Mutating a nanobody against the DsbD N-terminal domain

The chemical problem at this site was how to grip a surface that mixes small, water-shy side chains with charged ones, spread over loops, strands and a short helical turn. A binder had to cover the greasy parts without leaving nearby polar groups short of partners. The target was a thiol:disulfide interchange protein DsbD N-terminal domain-containing protein from Myxococcales, and the binder was a 116-residue nanobody.

Target sequence: MLAPAAAAHALAVLLAAQQLGLGFDGRVQVTSPSPLPVGAQGELSVTILDTPAEVTTLSVRLRSTQVVLPENRLSARDVVDPQASQPRVRARFQAPKVPGRYEVQGLVEYVTCDAERCRPRRSQVVWVVEATAAVGTP

Starting nanobody: QVQLQESGGGLVQAGGSLRLSCVASGRPVSTLLMVWFRQAPGKERKFVAAIHGDGTKYAESVKGRFTISRDNAKNTVHLQMNSLKPEDTAVYYCHSLDMETEENYWGKGTQVTVSS

Computed backbone of the complex, before any changes:
């Protein structure tokens, strides 16, 4: 168990990393949604900080135990601006019906090429979805 | 295993056209990322164009002049090069990435020379 001051520092670092939304390898940036009411629909996104060799090599697979994902496999057709050098992919979701903090896991795959070769890239990412209680209850 | 063989290079005057072909064997080109690179003398190899699925991408220096295409029946990728300039002079290489095996394959290259 961490000492009280060290525990507060470690928690603050974890919260800051989640707010920045960087993937584990720094090649992608996730955008978690703002807190939203239980059962509400929202949007999450990820930006590829590399430039893919061709946008159709891009795929994103999503998983969650409690966040509803109408479409859990995303591709180039889900890119906001196909001409962007750093493509951004959006996905819809429905928040769980119980207040709380939930996770959506993603695997982002794409290809980059340089002068020597083409390389497949894989990045694991996590979005945080915070579902809040409905307003106006007695 | 994928094997790639380029053809269609040659000498052409500025403003002319050439069509390069890259015949693949071992895997269908429809399942591969196919890329053209070129290497001018004394320079590093540079990306020219890519085709994957229904998508294509071009280097800025060739947009509007070059067109990459795929013929699945002949397992061949083409590079149609129009409005050629002396700076397009290079050895052109066909390249593929097999996304299942993550293996890269290169052709031996074909020379394109554009005279003024």
């Amino acid at each position: 168990m961490l000492a009280p001051a060290a525990a507060a520092h470690a928690l603050a670092v974890l919260l800051a990393a989640q707010q920045l939304g960087l993937g584990f390898d720094g090649r992608v940036q996730v955008t978690s949604p703002s807190p939203l009411p239980v059962g509400a629909q929202g949007e999450l996104s990820v930006t590829i900080l590399d430039t893919p060799a061709e946008v159709t090599t891009l795929s994103v697979r999503l998983r969650s135990t409690q966040v509803v994902l109408p479409e859990n496999r995303l591709s180039a057709r889900d890119v906001v601006d196909p001409q962007a050098s750093q493509p951004r992919v959006r996905a819809r979701f429905q928040a769980p019906k119980v207040p709380g903090r939930y996770e959506v896991q993603g695997l982002v795959e794409y290809v980059t090429c340089d002068a020597e070769r083409c390389r497949p890239r894989r990045s694991q990412v996590v979005w945080v979805v915070e579902a809040t209680a409905a307003v106006g209850t007695p | 295993q994928v094997q790639l063989q380029e053809s269609g290079g040659g000498l052409v005057q500025a403003g002319g056209s050439l069509r390069l072909s890259c015949v693949a064997s071992g895997r269908p080109v429809s399942t591969l990322l196919m890329v053209w690179f070129r290497q001018a003398p004394g320079k590093e190899r540079k990306f020219v164009a890519a085709i994957h699925g229904d998508g294509t991408k071009y280097a800025e220096s060739v947009k509007g002049r070059f067109t990459i295409s795929r013929d699945n029946a002949k397992n061949t990728v083409h590079l149609q090069m129009n409005s050629l300039k002396p700076e397009d002079t290079a050895v052109y290489y066909c390249h593929s990435l097999d996304m299942e095996t993550e293996e890269n394959y290169w052709g031996k290259g074909t020379q394109v020379t554009v005279s003024s």

All structures and outcomes here came from computer prediction, and none was measured at the bench. Numbering runs sequentially along each chain, with no antibody scheme applied, and mutations always refer to the binder.

In the starting model, CDR2 lay along the target stretch from P52 to T57, while CDR1 and CDR3 met target V111 and C118. CDR3 also reached target T57, R117, P120 and R122. Each trial was built on the best design so far and compared with it.

Trial 1. In the presence of G55→N/L97→V, predicted binding appeared greatly diminished. Binder G55 in CDR2 had only grazed target E54 and T56, while L97 in CDR3 had packed against target V111 and C118. Valine is shorter and may have fallen short of that patch, but the variant could not be placed reliably, and either mutation could have been responsible.

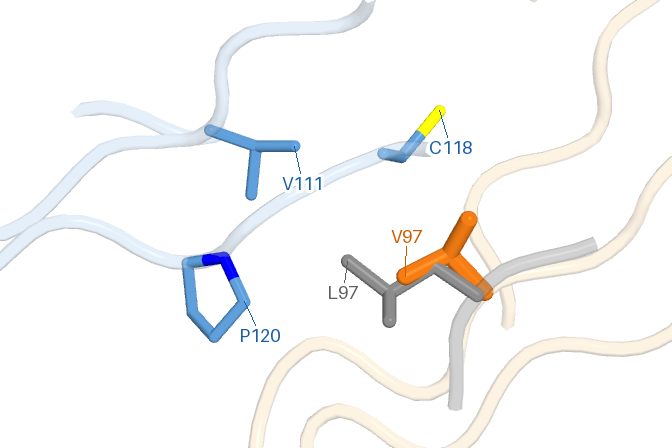
L97→V overlaid on the earlier pose near target V111, C118 and P120, with the old side chain gray, the new one orange and target residues blue. The close-ups each come from a single predicted structure, whose polar contacts are dashed; the text counts only contacts that most of the models share.

Trial 2. The predicted outcome of L97→W/N104→Y was a large loss of binding. Binder N104 in CDR3 had rested against target R117 and hydrogen-bonded to the backbone of target C118. Tyrosine lacks its compact amide, and tryptophan at 97 added considerable bulk nearby. Crowding was plausible, although no dependable complex emerged to show it.

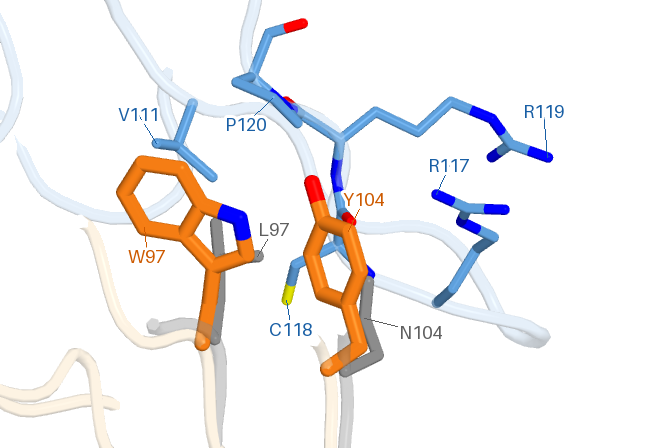
L97→W/N104→Y overlaid on the earlier pose, with target V111, R117, C118 and P120.

Trial 3. Modeling suggested that, upon G55→T/T56→S, the binder lost much of its affinity. Its new T55 packed against target T56, and S56 kept the backbone hydrogen bond to target E54. Elsewhere, binder W106 gained contact with target E116, but binder L33 left target C118 and binder M99 left target T57. Altering CDR2 may have shifted the fit of the other loops.

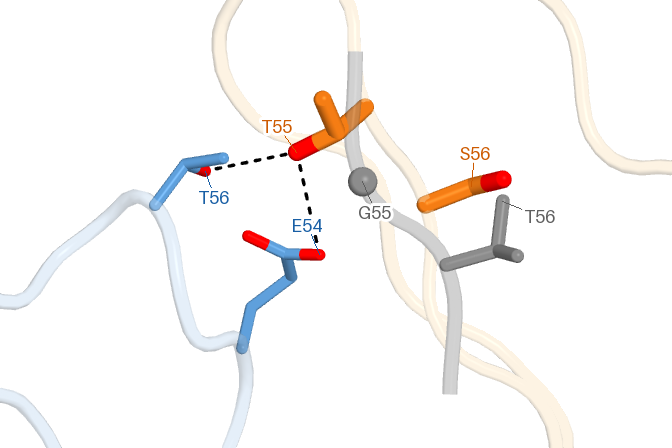
G55→T/T56→S beside target E54 and T56.

Trial 4. Predicted binding after L97→Y/E102→A improved, making this the best design so far. Binder Y97 covered target V111 and C118 as leucine had, perhaps helped by its broad ring. Alanine at 102 in CDR3 gave up the glutamate's packing on target P120 and its salt bridge to target R122, so that ion pair was dispensable here. Binder W106 picked up target E116, while binder L33 lost target C118. Neither mutation could be credited alone, and both were carried forward.

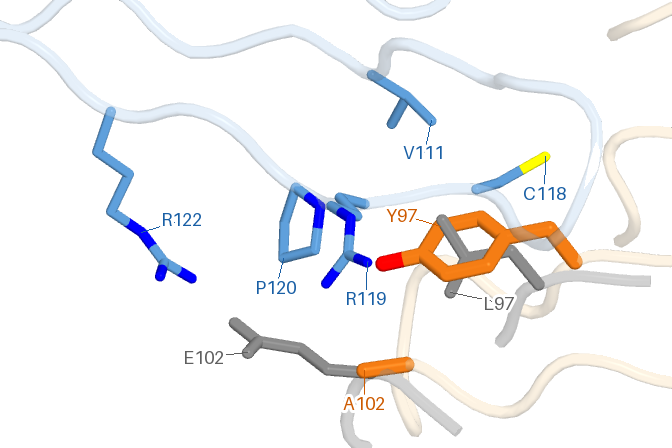
L97→Y/E102→A with target V111, C118, P120 and R122.

Trial 5. With L33→K/M99→R present, modeled binding appeared sharply diminished. Binder L33 in CDR1 and M99 in CDR3 had both leaned on target V111, with M99 also touching target T57. The variant had no trustworthy pose. A likely reason was the cost of stripping water from positive charges to press them against a nonpolar patch.

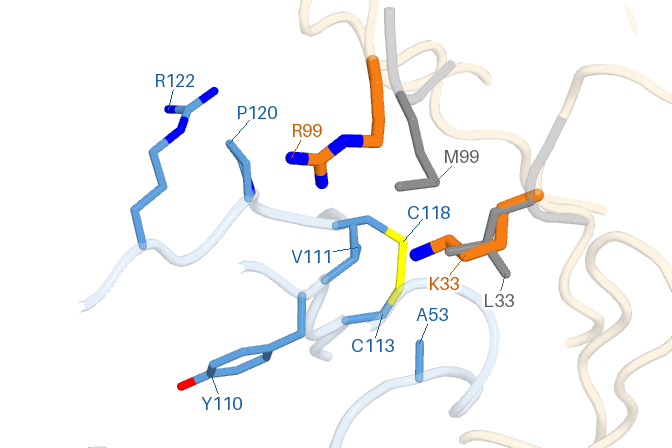
L33→K/M99→R overlaid on the earlier pose near target A53, V111, C113 and C118.

Trial 6. The computed outcome of M99→L/N104→H was a heavy loss of binding. Leucine kept position 99 hydrophobic, but it is branched and may not have followed methionine's path to target T57 and V111. Histidine can hydrogen-bond, though with a different geometry from the asparagine that had engaged the target C118 backbone. Without a reliable structure, both explanations remained guesses.

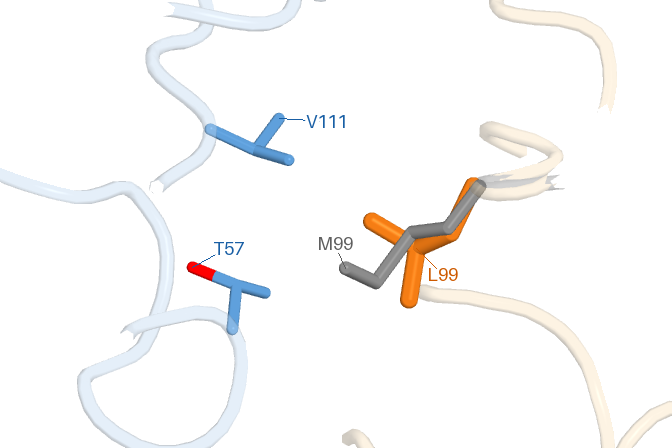
M99→L overlaid on the earlier pose beside target T57 and V111.

Trial 7. Modeling suggested that G53→Y/Y97→N cost the binder a great deal of affinity. Binder G53 in CDR2 had only brushed target T56, and there may have been no room for a ring. Asparagine at 97 replaced the aromatic cover over target V111 and C118 with a small polar group. The prediction did not settle on a pose.

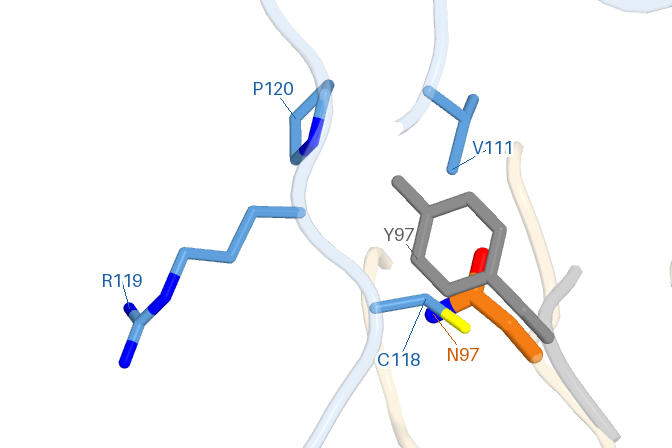
Y97→N overlaid on the earlier pose, with target V111, C118, R119 and P120.

Trial 8. Predicted binding after H52→D/N104→Y deteriorated badly, and the binder's placement became uncertain. Binder H52 in CDR2 had packed against target E54, T56 and T57 and hydrogen-bonded to target T56 through both backbone and side chain. Aspartate removed the ring and may have been repelled by target E54. However, N104→Y had also featured in the loss in trial 2, so H52→D could not be blamed alone.

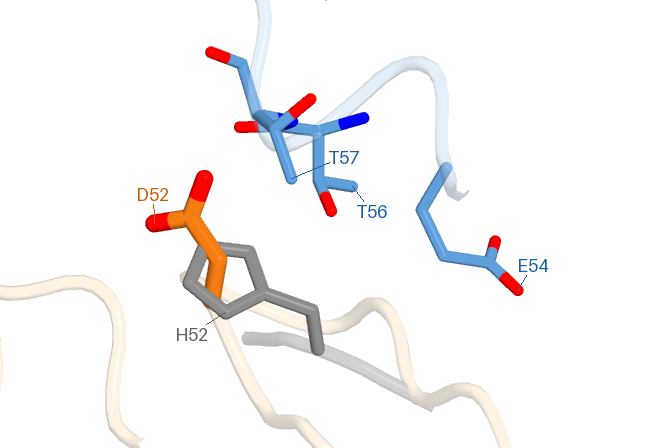
H52→D with target E54, T56 and T57.

Trial 9. In the presence of G53→A/K57→R, predicted binding appeared enhanced, and this became the best design so far. Binder K57 in CDR2 had hydrogen-bonded to the backbone of target P52 and packed on target E54. Arginine bonded to the backbones of both target P52 and A53 and packed on target A53, which binder L33 now touched too. Its guanidinium group probably suited this run of carbonyls. The binder's own A53 still only skimmed target T56, but might have steadied the loop. Both mutations were kept.

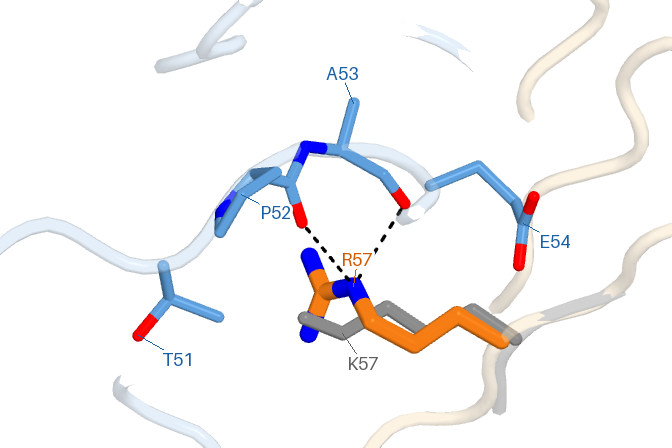
K57→R alongside target T51, P52, A53 and E54.

Trial 10. The predicted outcome of G55→S/N104→G was a large loss of binding. Binder S55 packed on target T56, but G104 made no lasting contact, giving up target R117 and C118. Binder H52 traded its earlier hydrogen bonds with target T56 for one to that residue's backbone, and binder L33 moved from target A53 to T57. A new salt bridge between binder R57 and target E54 evidently did not compensate.

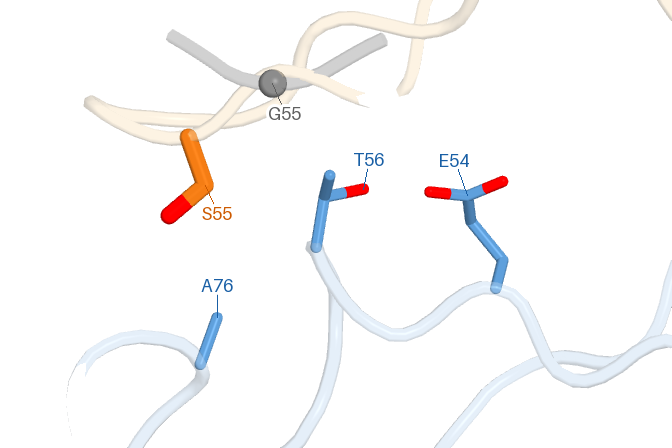
G55→S with target E54, T56 and A76.

Trial 11. Modeling suggested that, upon L33→M/N104→W, affinity fell steeply. Methionine was a fairly mild replacement for the leucine lying against target A53 and V111. Tryptophan was a far larger change from the asparagine at target R117 and C118, which made it the likelier suspect, but there was no credible pose to check.

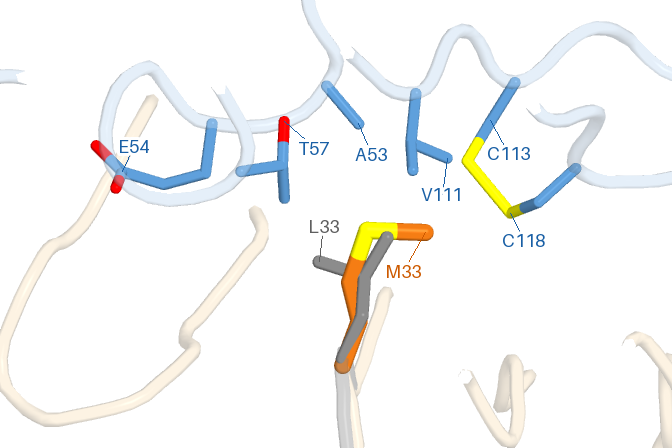
L33→M overlaid on the earlier pose near target A53, T57, V111 and C118.

Trial 12. Computed binding after R57→I/N104→T deteriorated severely, leaving no well-defined complex. Isoleucine's side chain could not donate the hydrogen bonds that arginine had made to the backbone of target P52 and A53. Threonine was polar but perhaps too short to reach the target C118 backbone. The pair may have loosened both ends of the interface.

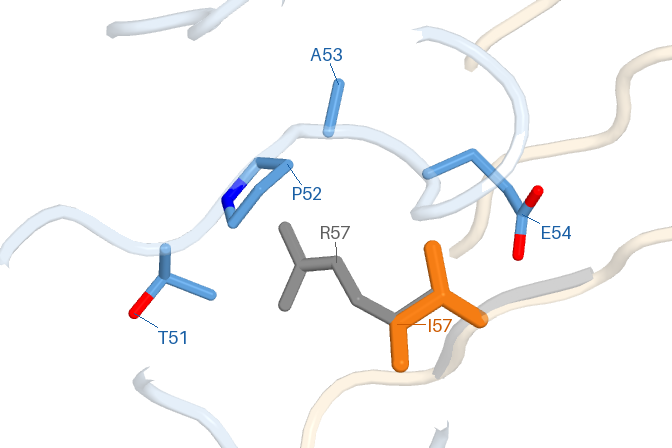
R57→I overlaid on the earlier pose beside target P52, A53 and E54.

Trial 13. With L33→G/N104→G in place, predicted binding appeared much diminished. These mutations removed the side chains that had met target A53 and V111 on one side and target R117 and C118 on the other. Empty space and floppier loops were reasonable explanations, though the binder could not be positioned with any certainty.

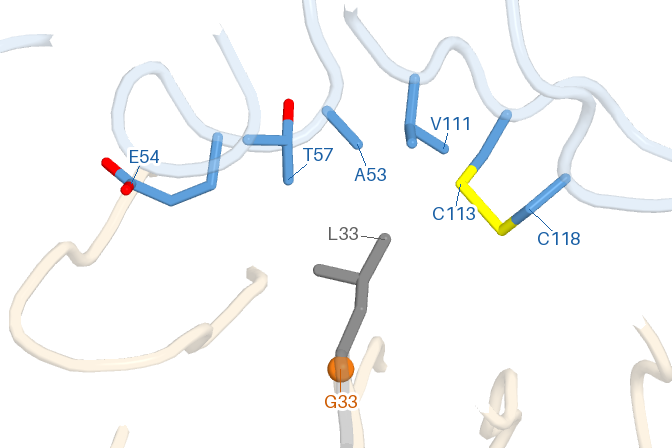
L33→G overlaid on the earlier pose, with target A53, V111, C113 and C118.

Trial 14. The modeled outcome of G55→A/N104→I was a major loss of binding, with no dependable pose. Isoleucine is close to asparagine in size, but its side chain could not hydrogen-bond to the target C118 backbone. Alanine added just a methyl near target E54 and T56, yet even that could matter if CDR2 relied on glycine's backbone freedom.

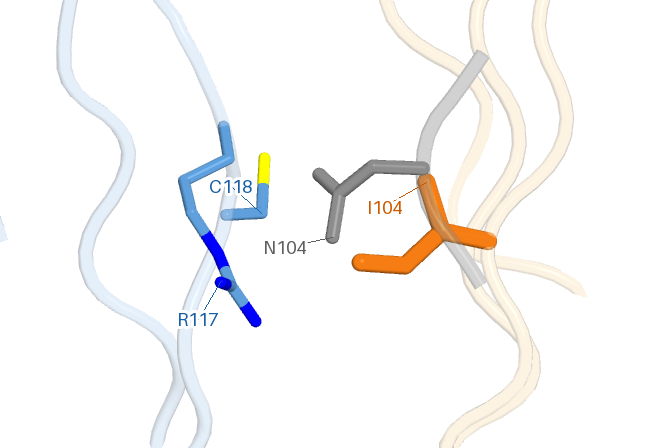
N104→I next to target R117 and C118.

Trial 15. Modeling suggested that, upon R57→K/Y97→L, the binder lost affinity, though less drastically than in the preceding trial. Both mutations restored starting residues. Binder K57 kept the hydrogen bond to the target P52 backbone but not to that of A53. Binder L97 packed on target V111, C118 and P120, binder A102 also reached P120, and binder L33 swapped target A53 for C118. The result supported arginine and tyrosine as a pair without separating their contributions.

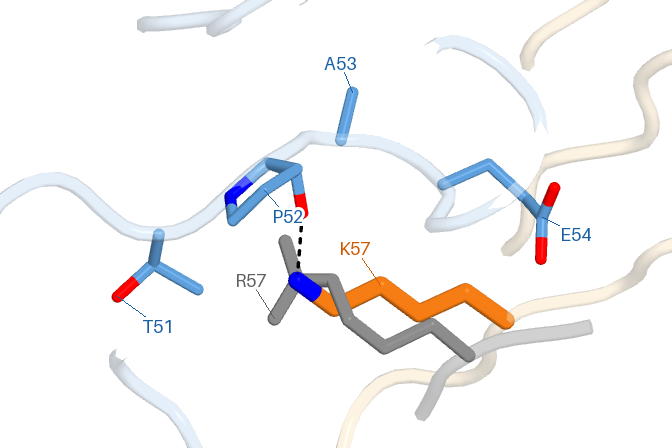
R57→K with target T51, P52, A53 and E54.

Trial 16. Predicted binding after G55→T/Y97→F deteriorated. Binder T55 packed on target T56 and A76, and F97 held target V111 and C118 while adding R119 and P120. Binder L33 gained target T57, and binder A102 gained target P120. This wider contact did not explain the decline. The missing tyrosine hydroxyl or strain from replacing glycine might have been responsible.

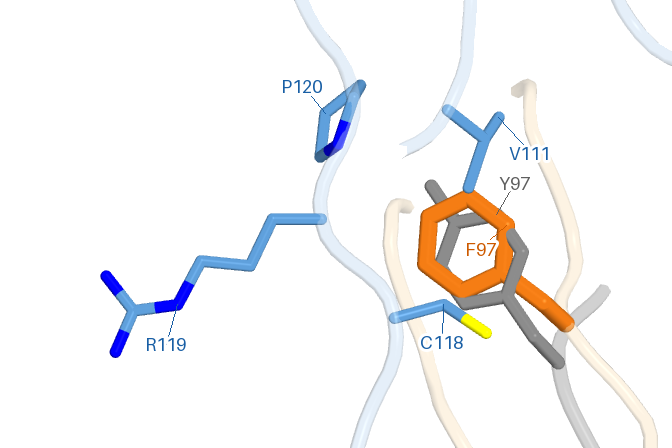
Y97→F with target V111, C118, R119 and P120.

Trial 17. In the presence of A50→K/Y97→T, computed binding appeared strongly diminished. Binder A50 in CDR2 had sat at the fringe of target A53 and E54. Lysine could in principle have paired with that glutamate, but may have been too long for the space, while threonine probably left target V111 and C118 poorly covered. No reliable arrangement was found.

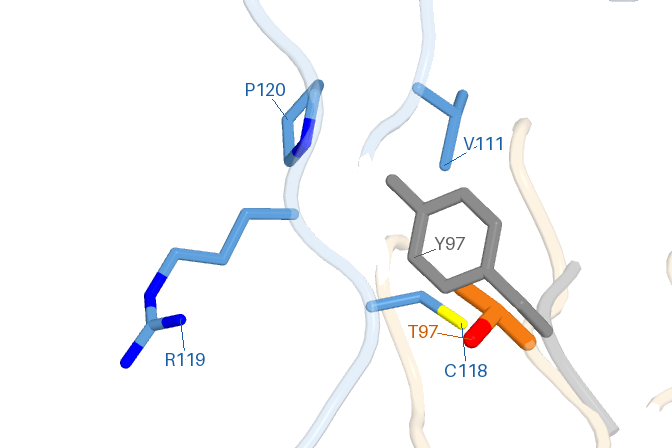
Y97→T overlaid on the earlier pose near target V111, C118, R119 and P120.

Trial 18. The predicted outcome of L33→W/A53→L was a large loss of binding. Binder L33 had fitted against target A53 and V111, and binder A53 had lain just within reach of target T56. Both replacements were hydrophobic but larger, so they may have wedged the surfaces apart. The pose was too uncertain to confirm this.

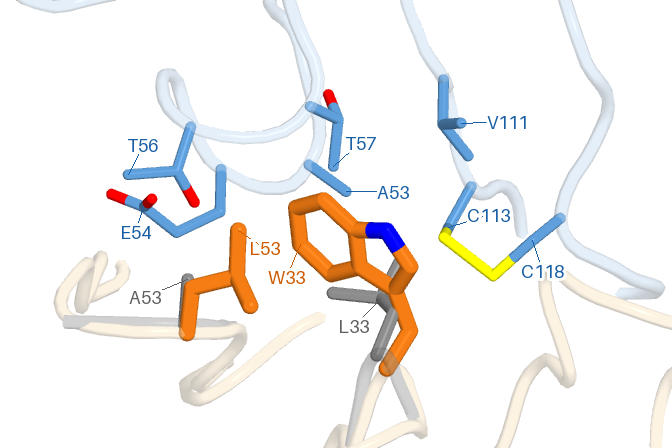
L33→W/A53→L overlaid on the earlier pose, with target A53, T56, T57 and V111.

The best design overall came from trial 9 and carried G53→A/K57→R/L97→Y/E102→A. It was predicted to bind far better than the starting nanobody, with a confidently modeled interface.

Final sequence: QVQLQESGGGLVQAGGSLRLSCVASGRPVSTLLMVWFRQAPGKERKFVAAIHADGTRYAESVKGRFTISRDNAKNTVHLQMNSLKPEDTAVYYCHSYDMETAENYWGKGTQVTVSS

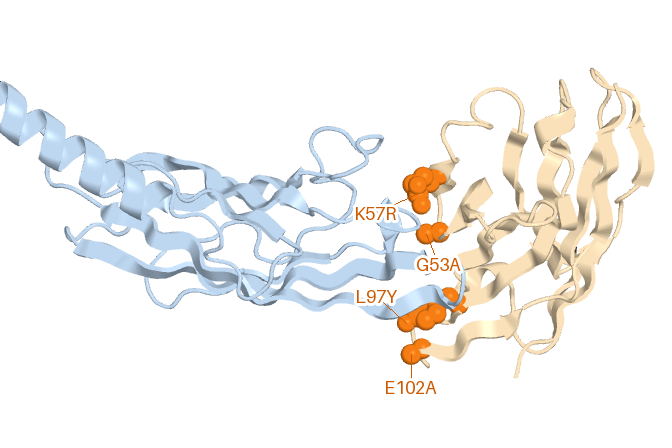
The whole final complex, with the target pale blue, the binder pale orange and side chains that differ from the start shown as orange spheres.

For this target, the predictions favored hydrophobic cover over its V111 and C118, supplied by binder Y97 with L33 and M99 alongside. Polar groups that engaged the target backbone flanked that patch: binder R57 at target P52 and A53, the backbone of binder T56 at target E54, and binder N104 at target C118. Binder H52 both packed on and hydrogen-bonded to target T56. Framework residues F37, R45 and W106 completed the interface at target D114, A115 and E116, respectively.

The predictions also favored keeping binder A50 and A53 small, and retaining G55 and N104, whose every replacement came with a loss. They argued against charges near target V111, small side chains at binder position 97, and tryptophan at 33 or 97. Since mutations were always paired, these single-position preferences remain inferences. Extra packing or a salt bridge did not ensure better predicted binding, and the favored design combined a well-covered nonpolar patch with hydrogen bonds to the backbone around it.